# Design review: a minibinder against an ASCH domain-containing protein

This site on an ASCH domain-containing protein poses a mixed chemical problem. Aromatic and aliphatic side chains lie among charged groups and exposed loop backbone, so a binder must cover greasy surface while replacing the hydrogen bonds that polar atoms would otherwise make with water.

Target sequence: MSLLFQPEHVEQIRSGEKTATRRDWSENYNPPRAGTVQMATESLFESDEECECYIRIKDIYEQPLGEMTARDAEREGGYTLEEFRKKWEEINDEWDPDKVVTAVEFEYVGRSRPTKQVSQVE

Starting minibinder, 94 residues: QYYKFFLAMLSGDSKNVERAAQYANKSGDFSDEMVEVAIAKSFLHYLLEEGEISEEEFERLFKDDEAAARYFRERFSEKEREAAIREVKAQFSV

The two are predicted to dock like this:
Amino acid sequence: MSLLFQPEHVEQIRSGEKTATRRDWSENYNPPRAGTVQMATESLFESDEECECYIRIKDIYEQPLGEMTARDAEREGGYTLEEFRKKWEEINDEWDPDKVVTAVEFEYVGRSRPTKQVSQVE
Amino acid sequence: QYYKFFLAMLSGDSKNVERAAQYANKSGDFSDEMVEVAIAKSFLHYLLEEGEISEEEFERLFKDDEAAARYFRERFSEKEREAAIREVKAQFSV
Repeated sequence: MSLLFQPEHVEQIRSGEKTATRRDWSENYNPPRAGTVQMATESLFESDEECECYIRIKDIYEQPLGEMTARDAEREGGYTLEEFRKKWEEINDEWDPDKVVTAVEFEYVGRSRPTKQVSQVE
Repeated sequence: QYYKFFLAMLSGDSKNVERAAQYANKSGDFSDEMVEVAIAKSFLHYLLEEGEISEEEFERLFKDDEAAARYFRERFSEKEREAAIREVKAQFSV
């Protein structure tokens, strides 16, 4: 399974500036599972030979948008809450603080799938 | 007619939603119009994989955003297209 990111977000994941992403997935969407390694890609058709950004999923939970903290926005890519809200509105057309979205927390684990070099720290 | 494509789009567990999101993500244009074009192109991939159109027909439609969009709009209602747009937008990182 892979997660789609804008190009600038992939760079932020590699640098450690982005460690969370929020998605307005429908209730029928099958999210990634905590503990798994996923591709973080600009293109969902990338194979393991093509992908250079791998993340380990640390936590997945639902959160009303209005419950986001300043730290949550920072983890999304160095945003303030206001910056995140504006960007969210640009893509999703509105900001509803009661809207429950899926929050995915993760960490960058390398340019190749870590089956050869599993991080022992986590 | 194309019910399987539409159900896959609405399930959110579909390569069709992900493919459309990828095309829109590469364009950098997240307007409903451009997302609809991206969905239309995903629909063409679906038809090609199902054997419903030839490679020649796929190539002709895929290269022309207006033709792809028109092909899609002729086969799905406004409500279906709007729902698909919302599902694709759910795949974008903020």

All structures and binding outcomes here are computed, not measured in the lab. Each design mutates the template, meaning the best binder so far, and is compared with it. Target residues are identified as such; all others belong to the binder.

1. Y23→I changes a helix 2 residue that grazes target F45, and A90→R a helix 6 residue lying against target D24 and W25. For this variant, predicted binding strength shrinks. No reliable bound structure emerges; arginine may crowd the target loop, but neither mutation is tested alone.

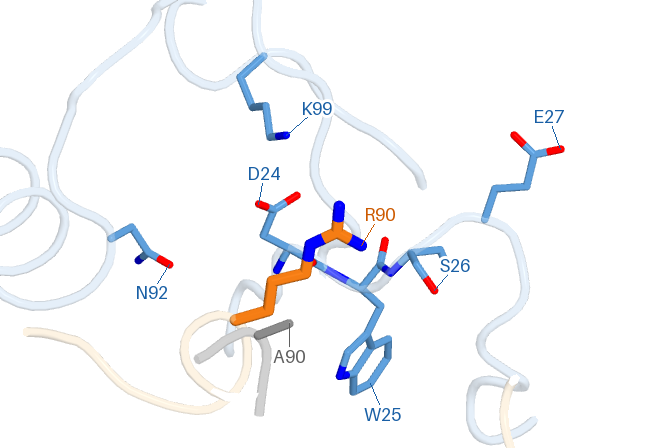
A90→R, laid onto the template's pose near target D24 and W25, with the old side chain gray, the new one orange and target residues blue. The close-ups each come from a single predicted structure, whose polar contacts are dashed; the description keeps to bonds found in a majority of the models.

2. E18→S shortens a helix 2 residue resting on target L44, and A90→G removes the methyl beside target D24 and W25. As a result, predicted affinity increases greatly, and this becomes the template. S18 brushes target L44 and F45, G90 keeps the backbone hydrogen bond to target W25, and L10 gains one to target N28. Less charge beside hydrophobic residues, a closer backbone approach, or both may help.

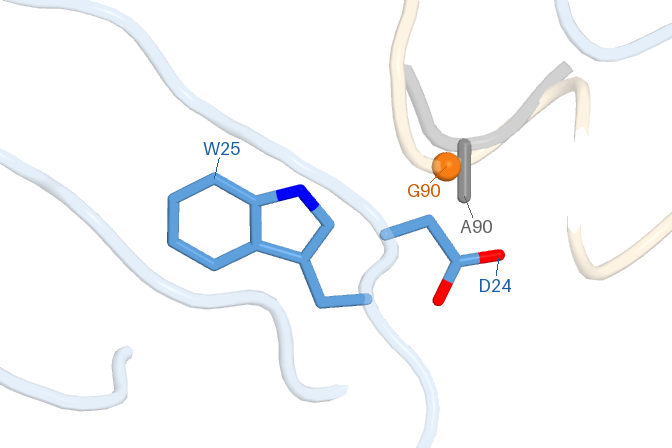
A90→G beside target D24 and W25.

3. F30→D replaces a loop residue touching target Q6 and I91, D32→I a helix 3 acid near target D93, and E87→A a helix 6 hydrogen-bond partner of target S26. Modelled affinity falls far below the template's. The binding mode is unresolved, but losing aromatic packing and a hydrogen bond could outweigh any relief of charge repulsion.

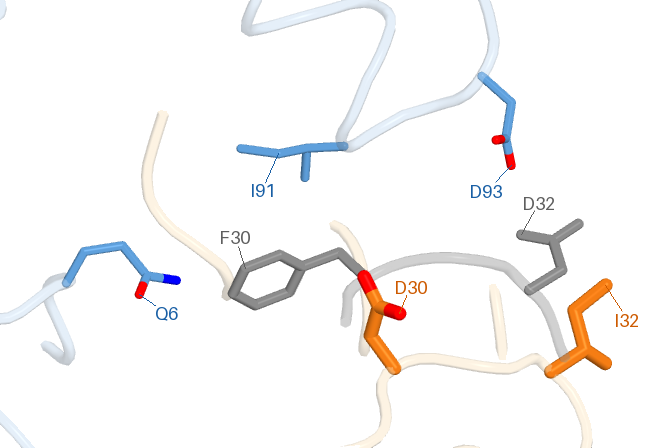
F30→D and D32→I near target Q6, I91 and D93.

4. L10→Q in helix 1, Q22→F in helix 2 and S93→Y in the tail alter hydrogen-bond partners of target N28, target S43 and L44, and target Q6 and H9, respectively. Expected binding strength shrinks sharply. F22 lies against target L4, S43 and L44, and Y93 against target L4, F5, Q6 and R23, but all three positions lose their hydrogen bonds. Added packing apparently fails to compensate.

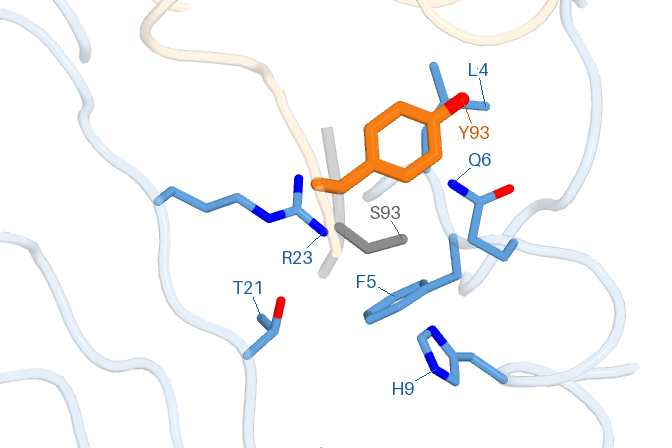
S93→Y among target L4, F5, Q6, H9 and R23.

5. Q22→N shortens the amide bonded to target S43 and L44, while N25→Q lengthens a helix 2 amide bonded to target F5's backbone. K79→E changes a helix 6 residue without lasting target contact. As a result, computed affinity increases, and all three are carried forward. N22 retains its hydrogen bonds, and Q25 adds one to target E42's backbone. That extra reach is a plausible contributor, though it is not isolated.

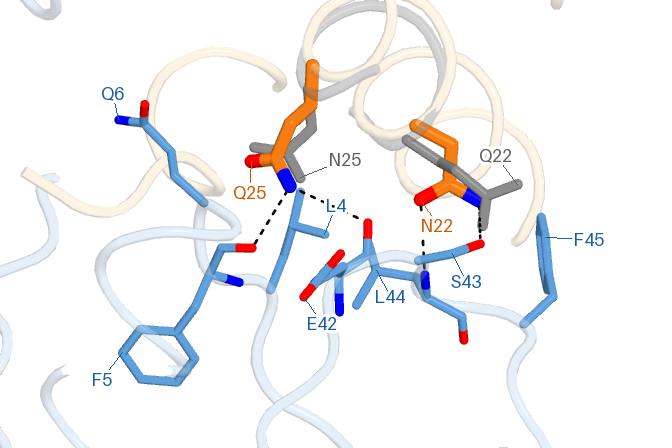
N25→Q and Q22→N near target F5, E42, S43 and L44.

6. S18→M sits against target L44 and F45, Q25→M replaces the amide bridging target F5 and E42, and G90→Y adds a ring beside target W25. With these mutations, predicted affinity is far lower than the template's. No convincing complex forms. Methionine cannot reproduce the amide's hydrogen bonds, and tyrosine may not fit.

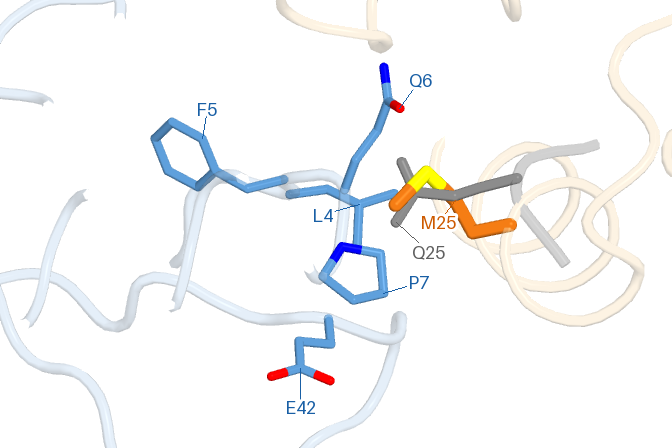
Q25→M near target L4, F5, Q6 and E42.

7. N22→S shortens the partner of target S43 and L44, and F92→L removes a tail ring resting on target I91. For this pair, modelled binding strength shrinks greatly. S22 still bonds to target L44's backbone but no longer to target S43, and K15 and S18 lose their packing against target F45. Since L92 still touches target I91, a loosened helix 2 may be responsible.

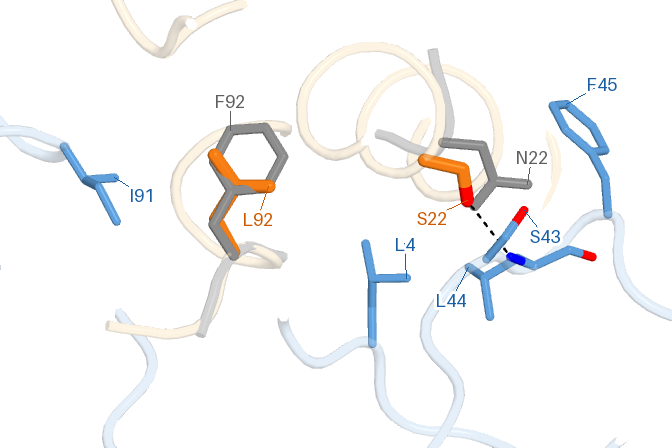
N22→S and F92→L with target S43, L44, F45 and I91.

8. S18→V adds branching beside target L44 and F45, while F30→T and F92→Y alter two rings contacting target I91. As a result, expected affinity decreases steeply. The binder cannot be placed with confidence, so the cause is uncertain, though design 3 also removes the F30 ring.

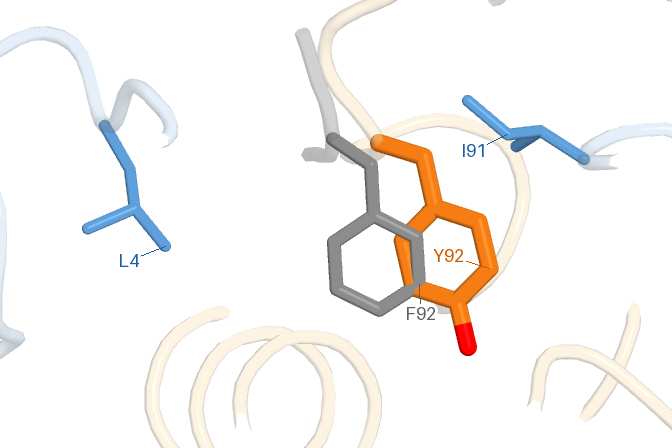
F92→Y near target L4 and I91.

9. S11→R and G12→P change a loop that skims target Y29, and A21→L enlarges a helix 2 residue just reaching target L4 and L44. Computed affinity is much reduced relative to the template. P12 meets target M1, Y29 and N30, and L21 packs against target L4 and L44. However, D13 leaves target Y29 and N22 loses its bond to target S43, suggesting that the new bulk displaces useful contacts.

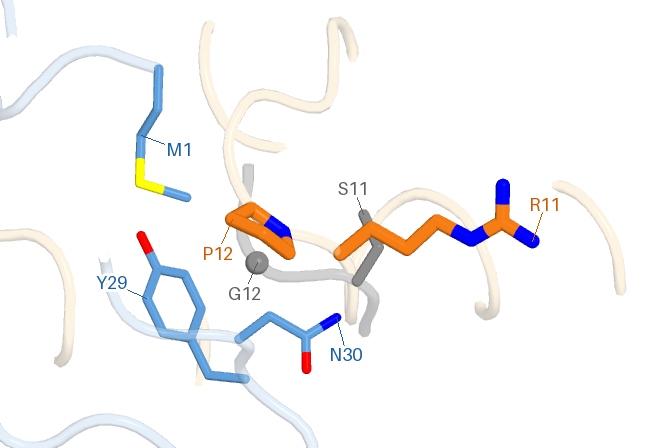
G12→P and S11→R near target M1, Y29 and N30, with the old binder laid onto the new pose.

10. D13→L replaces a loop residue bonded to target N30, while G90→N and S93→N enlarge residues bonded to target W25 and to target Q6 and H9, respectively. For this variant, predicted binding strength shrinks markedly. No dependable arrangement emerges; polarity alone may not suffice where space is tight.

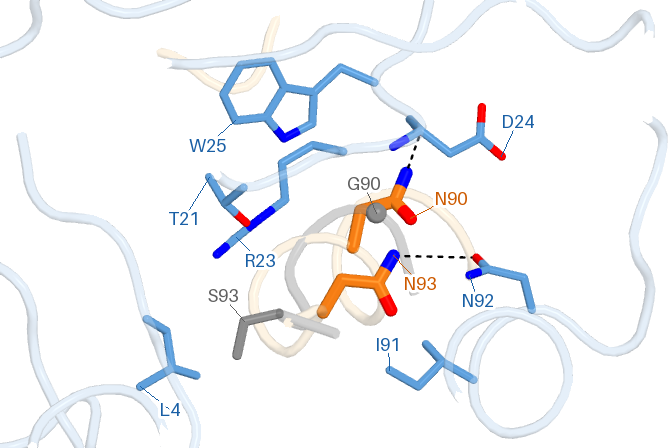
S93→N and G90→N near target T21, R23, D24 and W25.

11. G90→W and F92→W put indoles at positions contacting target W25 and I91, respectively. As a result, modelled affinity decreases greatly. The binder finds no clear placement, perhaps because the large rings keep its C-terminal backbone from approaching the target.

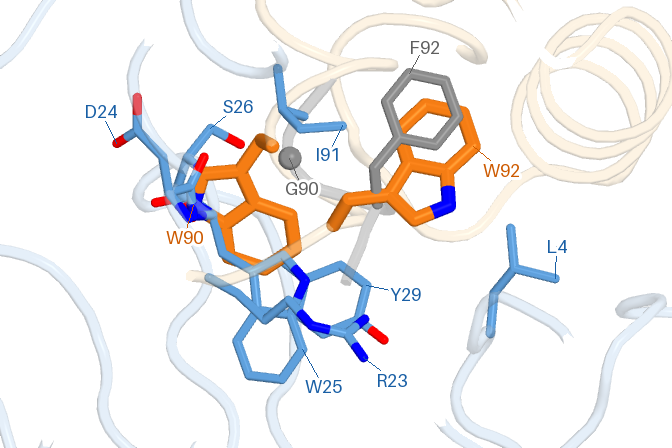
G90→W and F92→W, laid onto the template's pose near target W25 and I91.

12. D13→N neutralizes the residue touching target Y29 and N30, N22→D charges the partner of target S43 and L44, and D32→S removes the acid near target D93. Predicted affinity rises relative to the template, which this design replaces. N13 bonds to target N30's backbone, D22 keeps both hydrogen bonds and adds packing against target F45, and S32 bonds to target D93. Exchanging repulsion for a hydrogen bond probably helps, although any of the three could contribute.

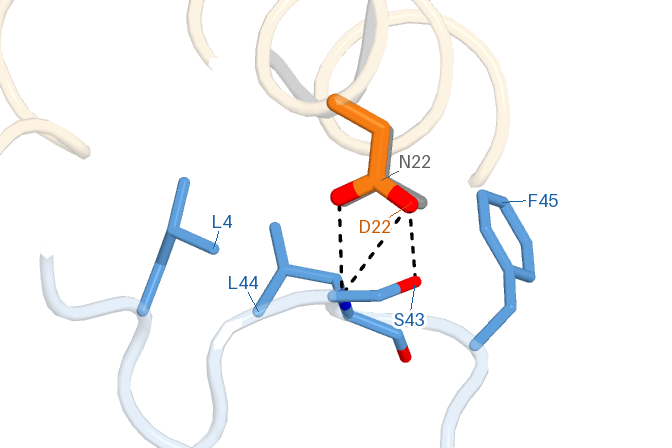
N22→D beside target S43, L44 and F45.

13. K15→V changes a helix 2 contact with target F45, R86→Q a helix 6 residue grazing target D24, and G90→I the glycine bonded to target W25. For this variant, computed binding strength shrinks sharply. V15 and Q86 retain their contacts, and I90 keeps its bond while packing against target D24, W25 and Y29. Yet L10 and N13 lose their bonds to target N28 and N30, so isoleucine may wedge the partners apart there.

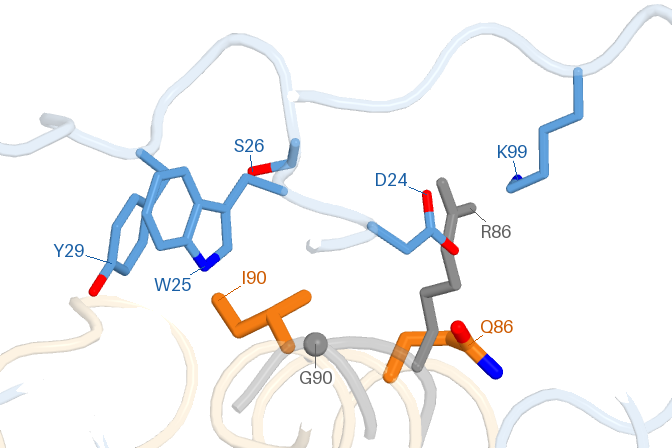
G90→I and R86→Q near target D24, W25, Y29 and K99.

14. L10→Q, Q91→V and S93→F change residues whose backbones bond to target N28, R23 and Q6, respectively. As a result, expected affinity decreases steeply. There is no trustworthy complex to inspect, but as in design 4, a ring at position 93 sacrifices serine's compact hydrogen-bonding side chain.

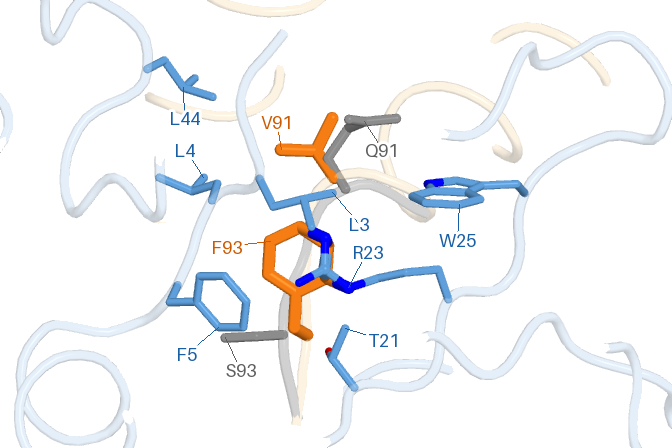
S93→F and Q91→V near target L4, F5, R23 and W25.

15. D22→A removes the group bonded to target S43 and L44, K89→E reverses a helix 6 charge paired with target D93, and S93→T adds a methyl beside target Q6 and H9. Modelled affinity drops far below the template's. The bound geometry is uncertain; lost hydrogen bonds and new repulsion could explain the result regardless of threonine's effect.

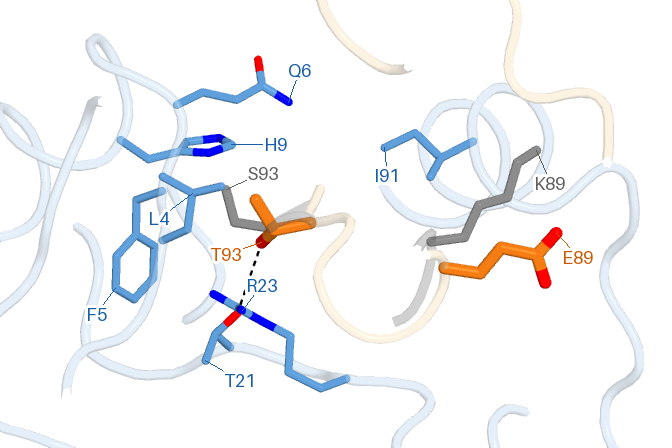
S93→T and K89→E near target Q6, H9 and I91.

16. K89→Q neutralizes the salt-bridge partner of target D93, and V94→G removes the terminal side chain nestled among target F84, K87, W88 and I91. For this pair, predicted binding strength shrinks greatly. Q89 hydrogen-bonds to target D93, but G94 makes only glancing contacts and loses the backbone bonds to target H9 and Y79. The tail probably loses both hydrophobic and electrostatic anchoring.

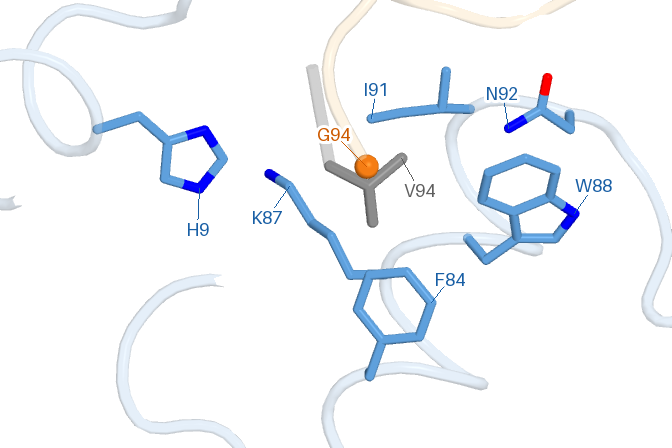
V94→G among target H9, F84, K87, W88 and I91.

Design 12 is the best overall, with predicted binding far stronger than the start's. It carries D13→N, E18→S, Q22→D, N25→Q, D32→S, K79→E and A90→G.

Final sequence: QYYKFFLAMLSGNSKNVSRAADYAQKSGDFSSEMVEVAIAKSFLHYLLEEGEISEEEFERLFKDDEAAARYFRERFSEEEREAAIREVKGQFSV

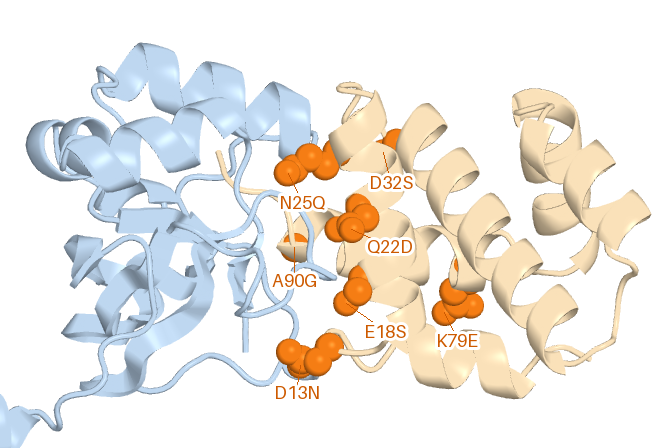
The final complex, with the target pale blue, the binder pale orange and side chains that differ from the start as orange spheres.

Because every design combines mutations, preferences at single positions remain inferences. At the C-terminus, the predictions favor a positive K89 facing target D93, glycine at 90 beside target W25, a small hydroxyl at 93 for target Q6 and H9, and a hydrophobic V94 against target F84 and W88. Phenylalanines at 30 and 92 cover target I91.

Along helix 2, they favor a small serine at 18, aspartate or asparagine at 22 to bond with target S43 and L44, and glutamine at 25 to reach the backbone of target F5 and E42. Neutral polar residues suit positions 13 and 32. The predictions argue against bulk at 90 or 93, acids facing target D93, and trading well-placed hydrogen bonds for extra hydrophobic contact.